Substitutions in an antibody against Aeromicrobium sortase

A lone tryptophan sits in a helix at this site on Aeromicrobium sortase, alongside strands bearing hydrophobic and charged side chains and a loop near the end of the sequence. The binder is an antibody Fv. All structures and outcomes here are model predictions, and none comes from an experiment.

Target sequence, possibly a single domain: MSAAATLATFKAPLDACRGPVAIDVQEEGRPLLVSEHDYCGGAAWIPELDRGDVVELDGPGVDAGLYRVDVVDRHQRRDVFVRDLRPSADVVLQTCVSQTQLVLVALSKVPDRGV

Starting antibody: VH: EVQLQESGPSLVKPSQTLSLTCSVTGDSFRRRIRSWIRKFPGNKLEYMGYITYSDREFYHPSLKSRISITRDTSKNQHYLQLSSVTTEDTATYYCANHVTFYWGEGTLVTVSA VL: DIVLTQSPATLSVTPGDSVSLSCRASQSVGEYLHWYQQKSHESPRLLIKYADELESGIPSRFSGSGSGTDFTLSINSVETEDFGMYFCQQLYTTLQTFGGGTKLEIK

In silico complex, binder last:
């Protein structure tokens, strides 16, 4: 993550193109939104993810660790709505994949070890 | 398509450092988490650890004091170093991706005086 | 750590028999369990991913079932190329673990 932000503050760090931005949507029961513009590099990695893939997240605003892809959702629009953020996810990755499409990747944090 | 190949010495003396290289081809996903697994005589498999694309590491607790996994992104390679080896480290060593279904062919490393 | 216990340790069968191999986890791993076949001096070959998904290119006589702690690999009508070792692997935790294996051998 290049920055941590809220729904009120995310636009400037997102547009700075310095890496993904963790966005607190400030709504109980909703996951952290991690976003990167397609033209900032988001289109190079987020659309490549499939169910079961594991990615590392680290930086401001995110609980550092490994995260597993649970679900990949695609929408025929570029706007993200809070209702799109699956409550069962720990993090949702977002980028656009075209002028008319976005992708949302729901993630769950991988436990380190068993008991 | 995706291919992983281990290379390095097949014979190492006790107390020396075991060093192996994994070379990867056909994998375009640069955020891949790279790992090492070994198989002991008697067919016991052990997950040794991983390195991420940001060089963060995780190691099996029993190996943590002796193991290092590193990588070179420009060569699409990752490396295993295991120091202070004993005959109990004799095994076939495999490189792999963390959650991937692609394993290298494996290389037998024998530790003997 | 999550311990995977495979049973039986050895299973002796005649080609054409149908068999089931067991893998039991010491705690729930959800669906994050894979099955591999390994023949002498070969790399592990993925058979079943995520408990029940047959890997592309694997014969349909192989199937997987289970979730949580109890998992089964089934081979319907064993063929001569199926003899060898079978391992389960859990990927639920960062520290992955493997079962001890089941040897499938000709009677």
């Amino acid at each position: 993550m290049s920055a941590a932000a809220t729904l009120a503050t995310f636009k400037a760090p997102l547009d700075a193109c310095r890496g993904p931005v963790a966005i607190d949507v400030q709504e109980e029961g909703r996951p952290l939104l991690v976003s990167e513009h397609d033209y900032c590099g988001g289109a190079a990695w987020i659309p490549e993810l499939d169910r079961g893939d594991v990615v590392e997240l680290d930086g401001p605003g995110v609980d550092a660790g490994l995260y597993r892809v649970d679900v990949v959702d695609r929408h025929q629009r570029r706007d993200v709505f809070v209702r799109d953020l699956r409550p069962s996810a720990d993090v949702v990755l977002q980028t656009c994949v075209s002028q008319t499409q976005l992708v949302l990747v729901a993630l769950s944090k991988v436990p380190d070890r068993g008991v | 398509e995706v291919q992983l190949q281990e290379s390095g010495p097949s014979l190492v003396k006790p107390s020396q450092t075991l060093s192996l290289t994994c070379s990867v081809t056909g994998d375009s996903f640069r955020r891949r988490i790279r790992s090492w697994i070994r198989k002991f005589p008697g067919n016991k498999l052990e997950y040794m650890g991983y390195i991420t694309y940001s060089d963060r590491e995780f190691y099996h607790p029993s190996l943590k004091s002796r193991i290092s996994i590193t990588r070179d992104t420009s060569k699409n390679q990752h490396y295993l170093q295991l120091s202070s080896v004993t005959t109990e480290d004799t095994a076939t060593y495999y490189c792999a991706n963390h959650v991937t279904f692609y394993w290298g062919e494996g290389t037998l490393v024998t530790v003997s005086a | 750590d999550i311990v995977l216990t495979q049973s039986p340790a050895t299973l002796s069968v005649t080609p054409g028999d149908s068999v089931s191999l067991s893998c039991r986890a010491s705690q729930s791993v959800g669906e994050y369990l894979h099955w591999y076949q390994q023949k002498s001096h070969e790399s592990p070959r993925l058979l079943i991913k995520y408990a029940d998904e047959l890997e592309s290119g694997i014969p349909s006589r192989f199937s997987g079932s289970g979730s949580g702690t109890d998992f089964t690999l089934s081979i319907n009508s064993v063929e001569t190329e199926d003899f060898g070792m079978y391992f389960c692997q859990q990927l639920y935790t960062t520290l992955q673990t493997f079962g001890g294996g089941t040897k499938l051998e000709i009677k």

Numbering runs sequentially along each chain. Each candidate is compared with the parent sequence, meaning the best design so far.

Q: Heavy-chain F29 rests on target W45 and L49, and heavy-chain H98 on target V54 and L66. What follows from F29->P with H98->Y?

A: The candidate ranks higher and becomes the parent sequence. P29 has no steady target contact, while Y98 keeps both of histidine's partners. Its larger ring may cover this hydrophobic patch better, though neither substitution is tested alone.

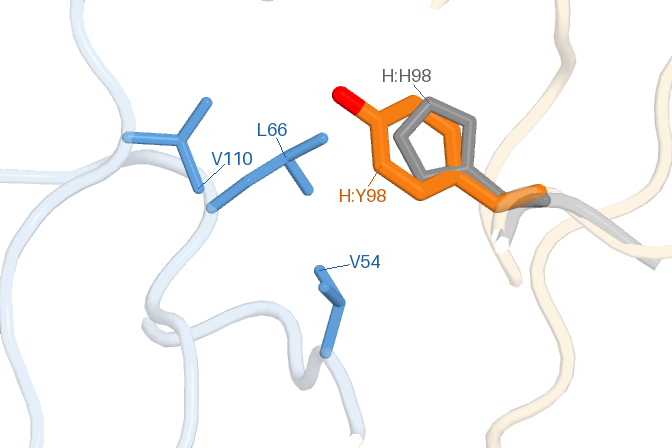
Heavy-chain H98->Y by target V54, L66 and V110, with the old side chain gray, the new one orange and target residues blue. These views use one predicted model apiece and draw its polar contacts as dashes; the discussion ignores those that don't recur across predictions.

Q: Heavy-chain R31 touches target W45, and heavy-chain I33 target L66. Light-chain T94 lies against target D112 and hydrogen-bonds to the backbone of P111 and R113. How do R31->E, I33->Y and T94->F fare?

A: They bring a large predicted loss, with no reliable placement of the antibody. The two new rings may crowd the interface, and glutamate may be repelled by the acidic residues around target W45.

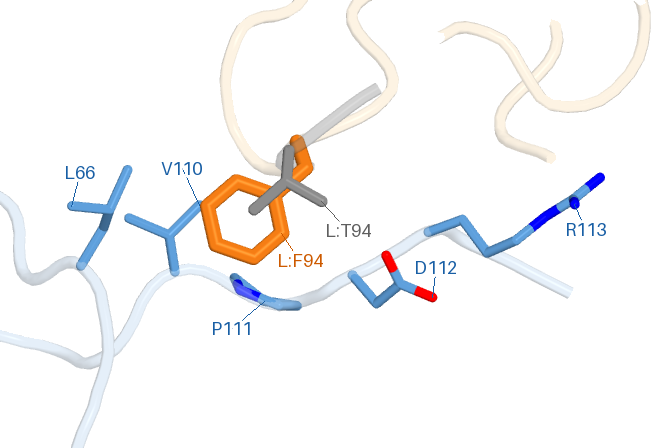
Light-chain T94->F by target L66 and V110 to R113.

Q: Heavy-chain Y98 covers target V54 and L66. Light-chain Y32 contacts target R68 and hydrogen-bonds to D70, and light-chain L95 meets target R113. What of Y98->Q, Y32->F and L95->E?

A: This candidate ranks far lower, and its binding geometry is uncertain. Glutamine puts a polar group on a hydrophobic patch, and phenylalanine lacks the hydroxyl for target D70; either could contribute.

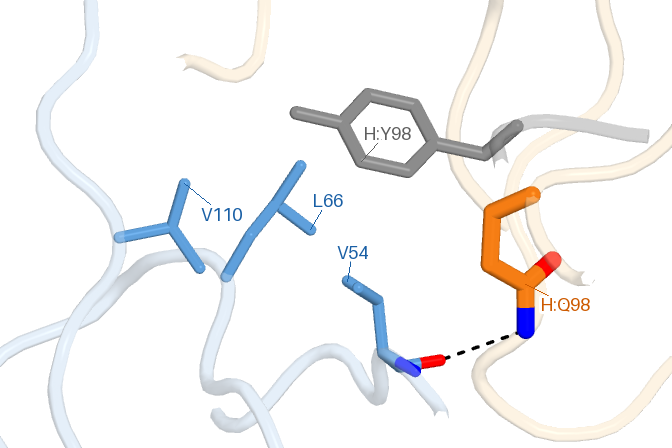
Heavy-chain Y98->Q by target V54, L66 and V110.

Q: Heavy-chain Y53 lies against target E56 and hydrogen-bonds to its backbone, while light-chain Y92 rests on target P111. What happens with Y53->L and Y92->F?

A: A predicted loss results. F92 still meets target P111, but L53 only grazes E56, so the missing hydrogen bond is a plausible cause.

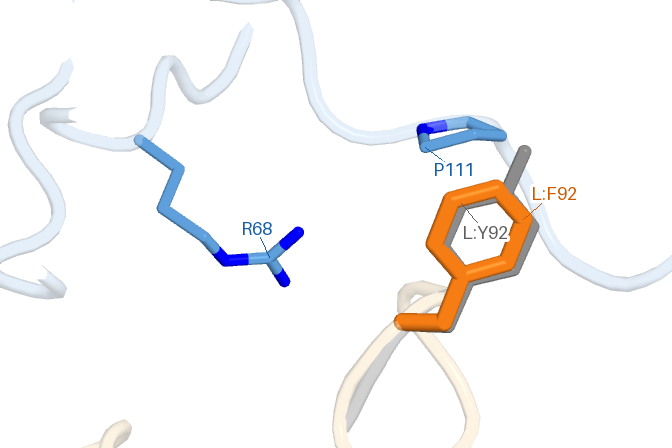
Light-chain Y92->F by target R68 and P111.

Q: Heavy-chain I33 touches target L66, and light-chain L95 target R113. Where do I33->V and L95->F leave the design?

A: It ranks much lower, with no dependable arrangement of the complex. Both positions stay hydrophobic, which suggests that shape matters at one or both.

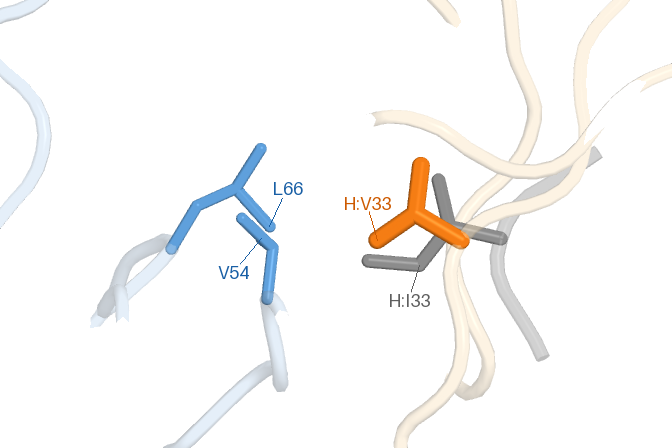
Heavy-chain I33->V by target V54 and L66.

Q: Heavy-chain Y53 bonds to the backbone of target E56, and light-chain Y32 contacts target R68 and D70. What do Y53->I and Y32->R do?

A: The predicted loss is large, and the antibody cannot be placed with confidence. Isoleucine cannot make tyrosine's hydrogen bond, and the new arginine may repel target R68.

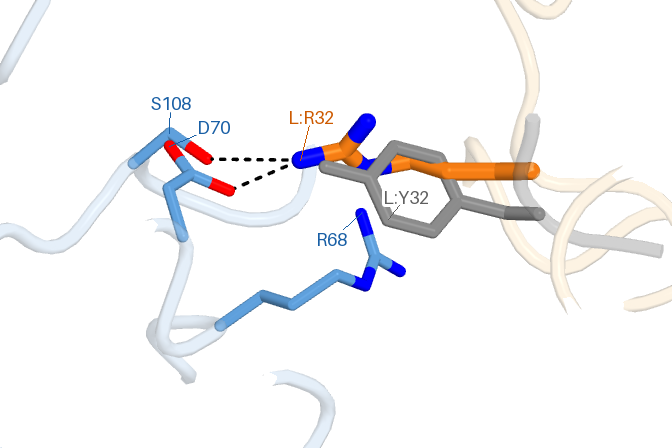
Light-chain Y32->R by target R68, D70 and S108.

Q: Heavy-chain R31 leans on target W45, and heavy-chain R56 forms a salt bridge with target E56. How does R31->K with R56->S compare?

A: It ranks lower. K31 merely brushes target E48, S56 hydrogen-bonds to target E56, and heavy-chain I33 picks up target V54. Arginine's flat, charged tip probably suits both a tryptophan ring and a carboxylate better than these replacements do.

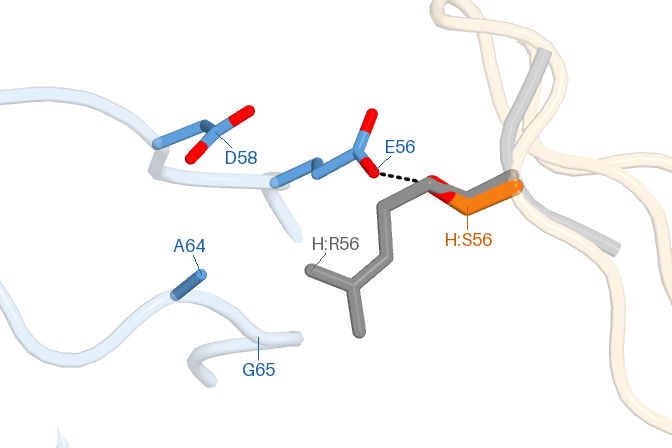
Heavy-chain R56->S by target E56, D58, A64 and G65.

Q: Heavy-chain Y50 and Y98 both touch target L66, and Y98 also reaches V54. What comes of Y50->R and Y98->L?

A: The pair gives a predicted loss. R50 keeps target L66, but L98 hardly reaches V54. Despite added contacts from heavy-chain I33, R56 and V99, the hydrophobic patch seems less well served without the rings.

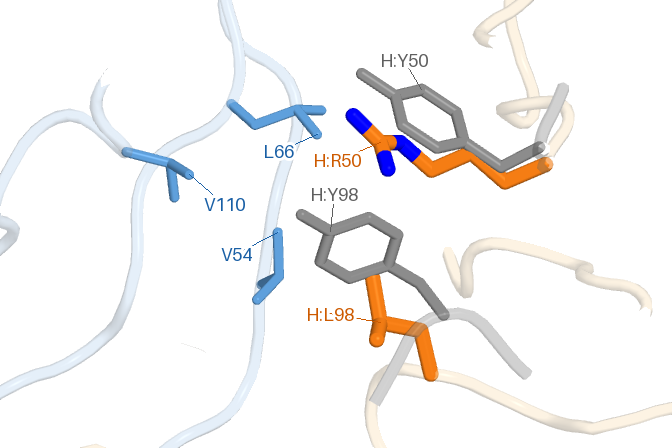
Heavy-chain Y98->L and Y50->R by target V54, L66 and V110.

Q: Heavy-chain S54 hydrogen-bonds to target E56, and light-chain Y92 sits on target P111. What is the effect of S54->P and Y92->F?

A: The candidate ranks far lower and has no trustworthy docked structure. Y92->F appeared earlier in a milder loss, so suspicion falls on proline, which donates no hydrogen bond and constrains the loop.

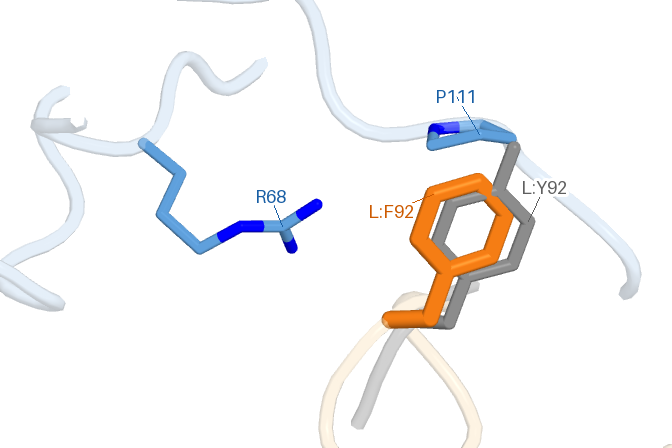
Light-chain Y92->F by target R68 and P111.

Q: Heavy-chain Y53 contacts target E56, and light-chain Y32 spans target R68 and D70. How do Y53->R and Y32->A perform?

A: They rank lower. R53 scarcely meets target E56 despite its opposite charge, and A32 scarcely meets R68. New contacts from heavy-chain R31 to target E48 and light-chain Y50 to target R68 apparently cannot make up for the lost tyrosines.

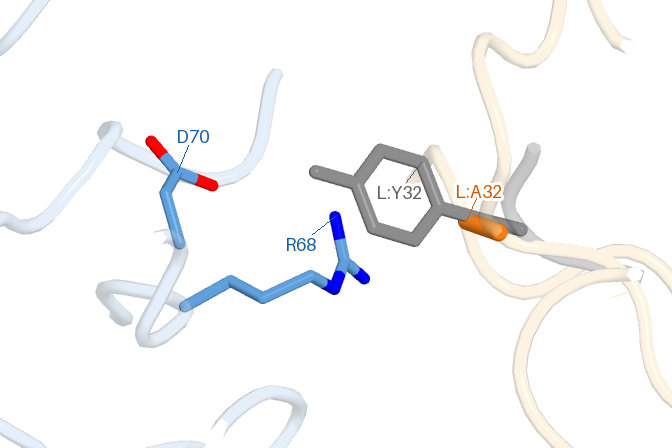
Light-chain Y32->A by target R68 and D70.

Q: Heavy-chain I33 touches target L66, heavy-chain R56 pairs with target E56, and light-chain T94 holds target P111 to R113. What about I33->F, R56->Y and T94->I?

A: A large predicted loss follows, leaving the binding mode unresolved. Extra bulk at positions 33 and 94 may be to blame, as may the removal of a salt bridge.

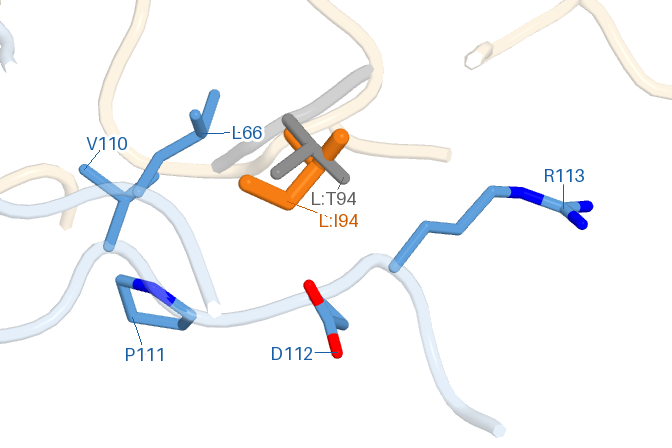
Light-chain T94->I, laid onto the earlier design's pose, by target L66 and V110 to R113.

Q: Heavy-chain R32 has no steady target contact. Light-chain Y32 meets target R68 and D70, and light-chain T93 skims target V110 and P111. What results from heavy-chain R32->T with light-chain Y32->D and T93->V?

A: This is a predicted gain, and all three substitutions enter the parent sequence. D32 forms a salt bridge with target R68, which light-chain Y50 now also touches. V93 settles on target P111, while heavy-chain T32 makes no steady contact. Charge pairing and better nonpolar packing are both plausible contributors.

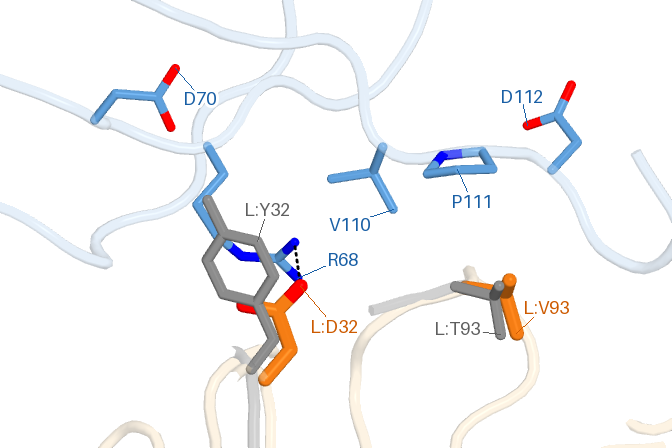
Light-chain T93->V and Y32->D by target R68, D70 and V110 to D112.

Q: Heavy-chain Y98 covers target V54 and L66, light-chain D32 pairs with target R68, and light-chain L95 touches target R113. How do Y98->E, D32->L and L95->E turn out?

A: The design ranks far lower, with no credible placement on the target. Leucine cannot keep the salt bridge, and a charge at position 98 probably suits the hydrophobic patch poorly.

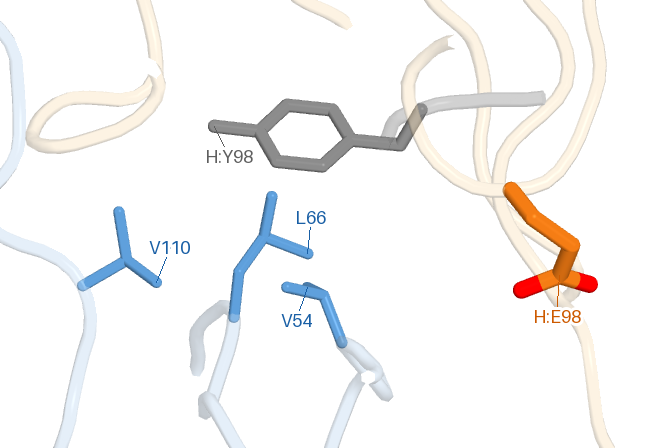
Heavy-chain Y98->E, laid onto the earlier design's pose, by target V54, L66 and V110.

Q: Heavy-chain T100 has no steady target contact, while light-chain T94 touches target D112 and bonds to the backbone of P111 and R113. What do T100->G and T94->V bring?

A: The candidate ranks higher and is the new parent sequence. V94 keeps the backbone bond to target P111 and the D112 contact, but not the R113 bond. Heavy-chain R30 gains target A44, and light-chain Q27 bonds to the backbone of target V115. Light-chain L95 loses target R113, and heavy-chain S54 loses its backbone bond to target E56. Valine matches threonine's size, perhaps fitting where isoleucine and phenylalanine may not. G100 makes no steady contact, so any effect from it is probably indirect.

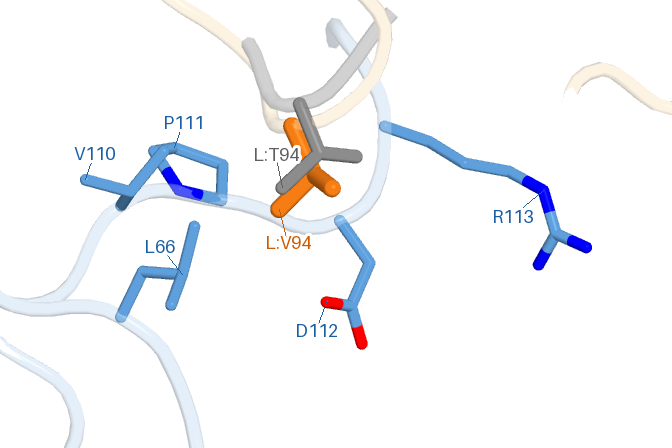
Light-chain T94->V by target L66 and V110 to R113.

Q: Heavy-chain R31 rests on target W45, light-chain D32 pairs with target R68, and light-chain V93 touches target P111 and R113. What follows from R31->V, D32->N and V93->T?

A: The predicted loss is large. V31 has no steady contact, N32 reduces the salt bridge to a hydrogen bond, and T93 keeps only target R113. Heavy-chain R30 shifts from target A44 to E48 and D53. Weakening three contacts together likely explains the drop.

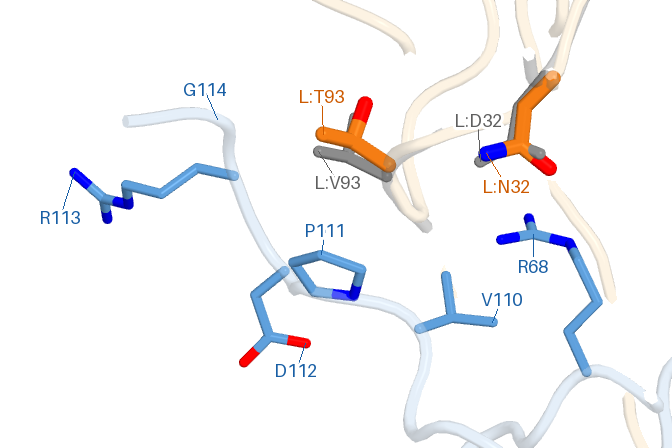
Light-chain V93->T and D32->N by target R68 and V110 to G114.

Q: Heavy-chain Y53 now has no steady target contact, and heavy-chain V99 touches target V54. How do Y53->K and V99->T fare?

A: They rank much lower. K53 just grazes target E56, and T99 stays on V54. Heavy-chain R30 trades target A44 for salt bridges with D50 and D53, and heavy-chain R31 loses target W45. That shift, or a hydroxyl against the hydrophobic patch, may be responsible.

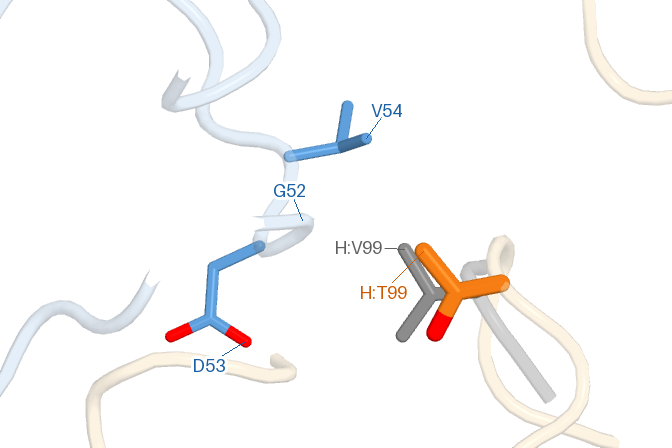
Heavy-chain V99->T by target G52, D53 and V54.

Q: Heavy-chain R31 lies on target W45, while heavy-chain Y53 has no steady partner. What happens with R31->V and Y53->K?

A: The outcome is a predicted loss. V31 makes no steady contact, and K53 hardly reaches target E56. Heavy-chain R30 moves from target A44 to D53, and light-chain Q27 loses its bond to target V115. The absent W45 contact, shared with the previous two candidates, is a possible cause.

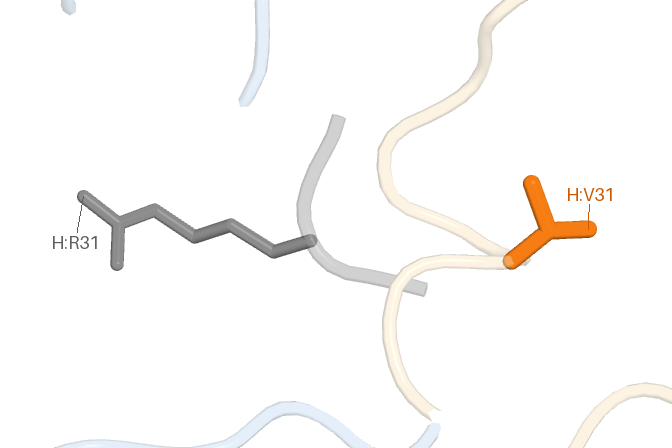
Heavy-chain R31->V, with the old binder laid onto the new pose and no target residue close enough to draw.

The best design carries heavy-chain F29->P, R32->T, H98->Y and T100->G, with light-chain Y32->D, T93->V and T94->V. It ranks far higher than the start, and its predicted interface is moderately confident.

Final antibody: VH: EVQLQESGPSLVKPSQTLSLTCSVTGDSPRRTIRSWIRKFPGNKLEYMGYITYSDREFYHPSLKSRISITRDTSKNQHYLQLSSVTTEDTATYYCANYVGFYWGEGTLVTVSA VL: DIVLTQSPATLSVTPGDSVSLSCRASQSVGEDLHWYQQKSHESPRLLIKYADELESGIPSRFSGSGSGTDFTLSINSVETEDFGMYFCQQLYVVLQTFGGGTKLEIK

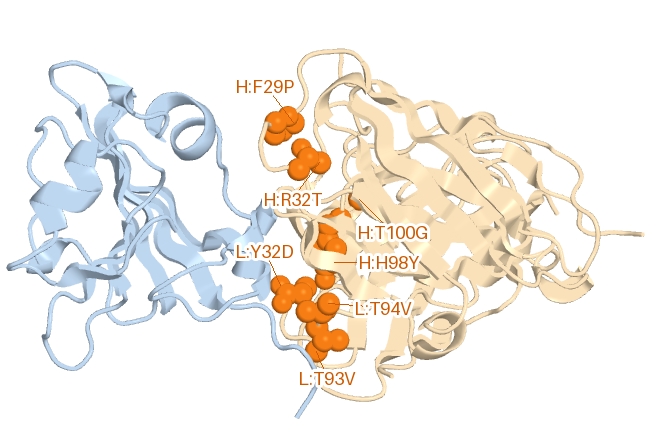
The final complex, with the target pale blue, the binder pale orange and side chains that differ from the start as orange spheres.

Because substitutions came in groups, the preferences at single positions are inferences. The predictions favor covering target V54 and L66 with heavy-chain I33, Y50, Y98 and V99, and laying heavy-chain R31 on target W45. Target E56 and D58 take hydrogen-bond donors and a positive charge from heavy-chain T52, S54 and R56. Target R68 and R51 pair with acidic light-chain D32 and E53. Along target P111 to R113, compact valines are favored at light-chain 93 and 94, beside Y92.

The predictions argue against resizing heavy-chain I33, removing the ring at heavy-chain 98, putting proline at heavy-chain 54, enlarging light-chain 94 or giving up the acid at light-chain 32. Heavy-chain Y53 and light-chain L95 also seem worth keeping: every candidate that replaces either ranks lower, although neither has a steady target contact in the final design.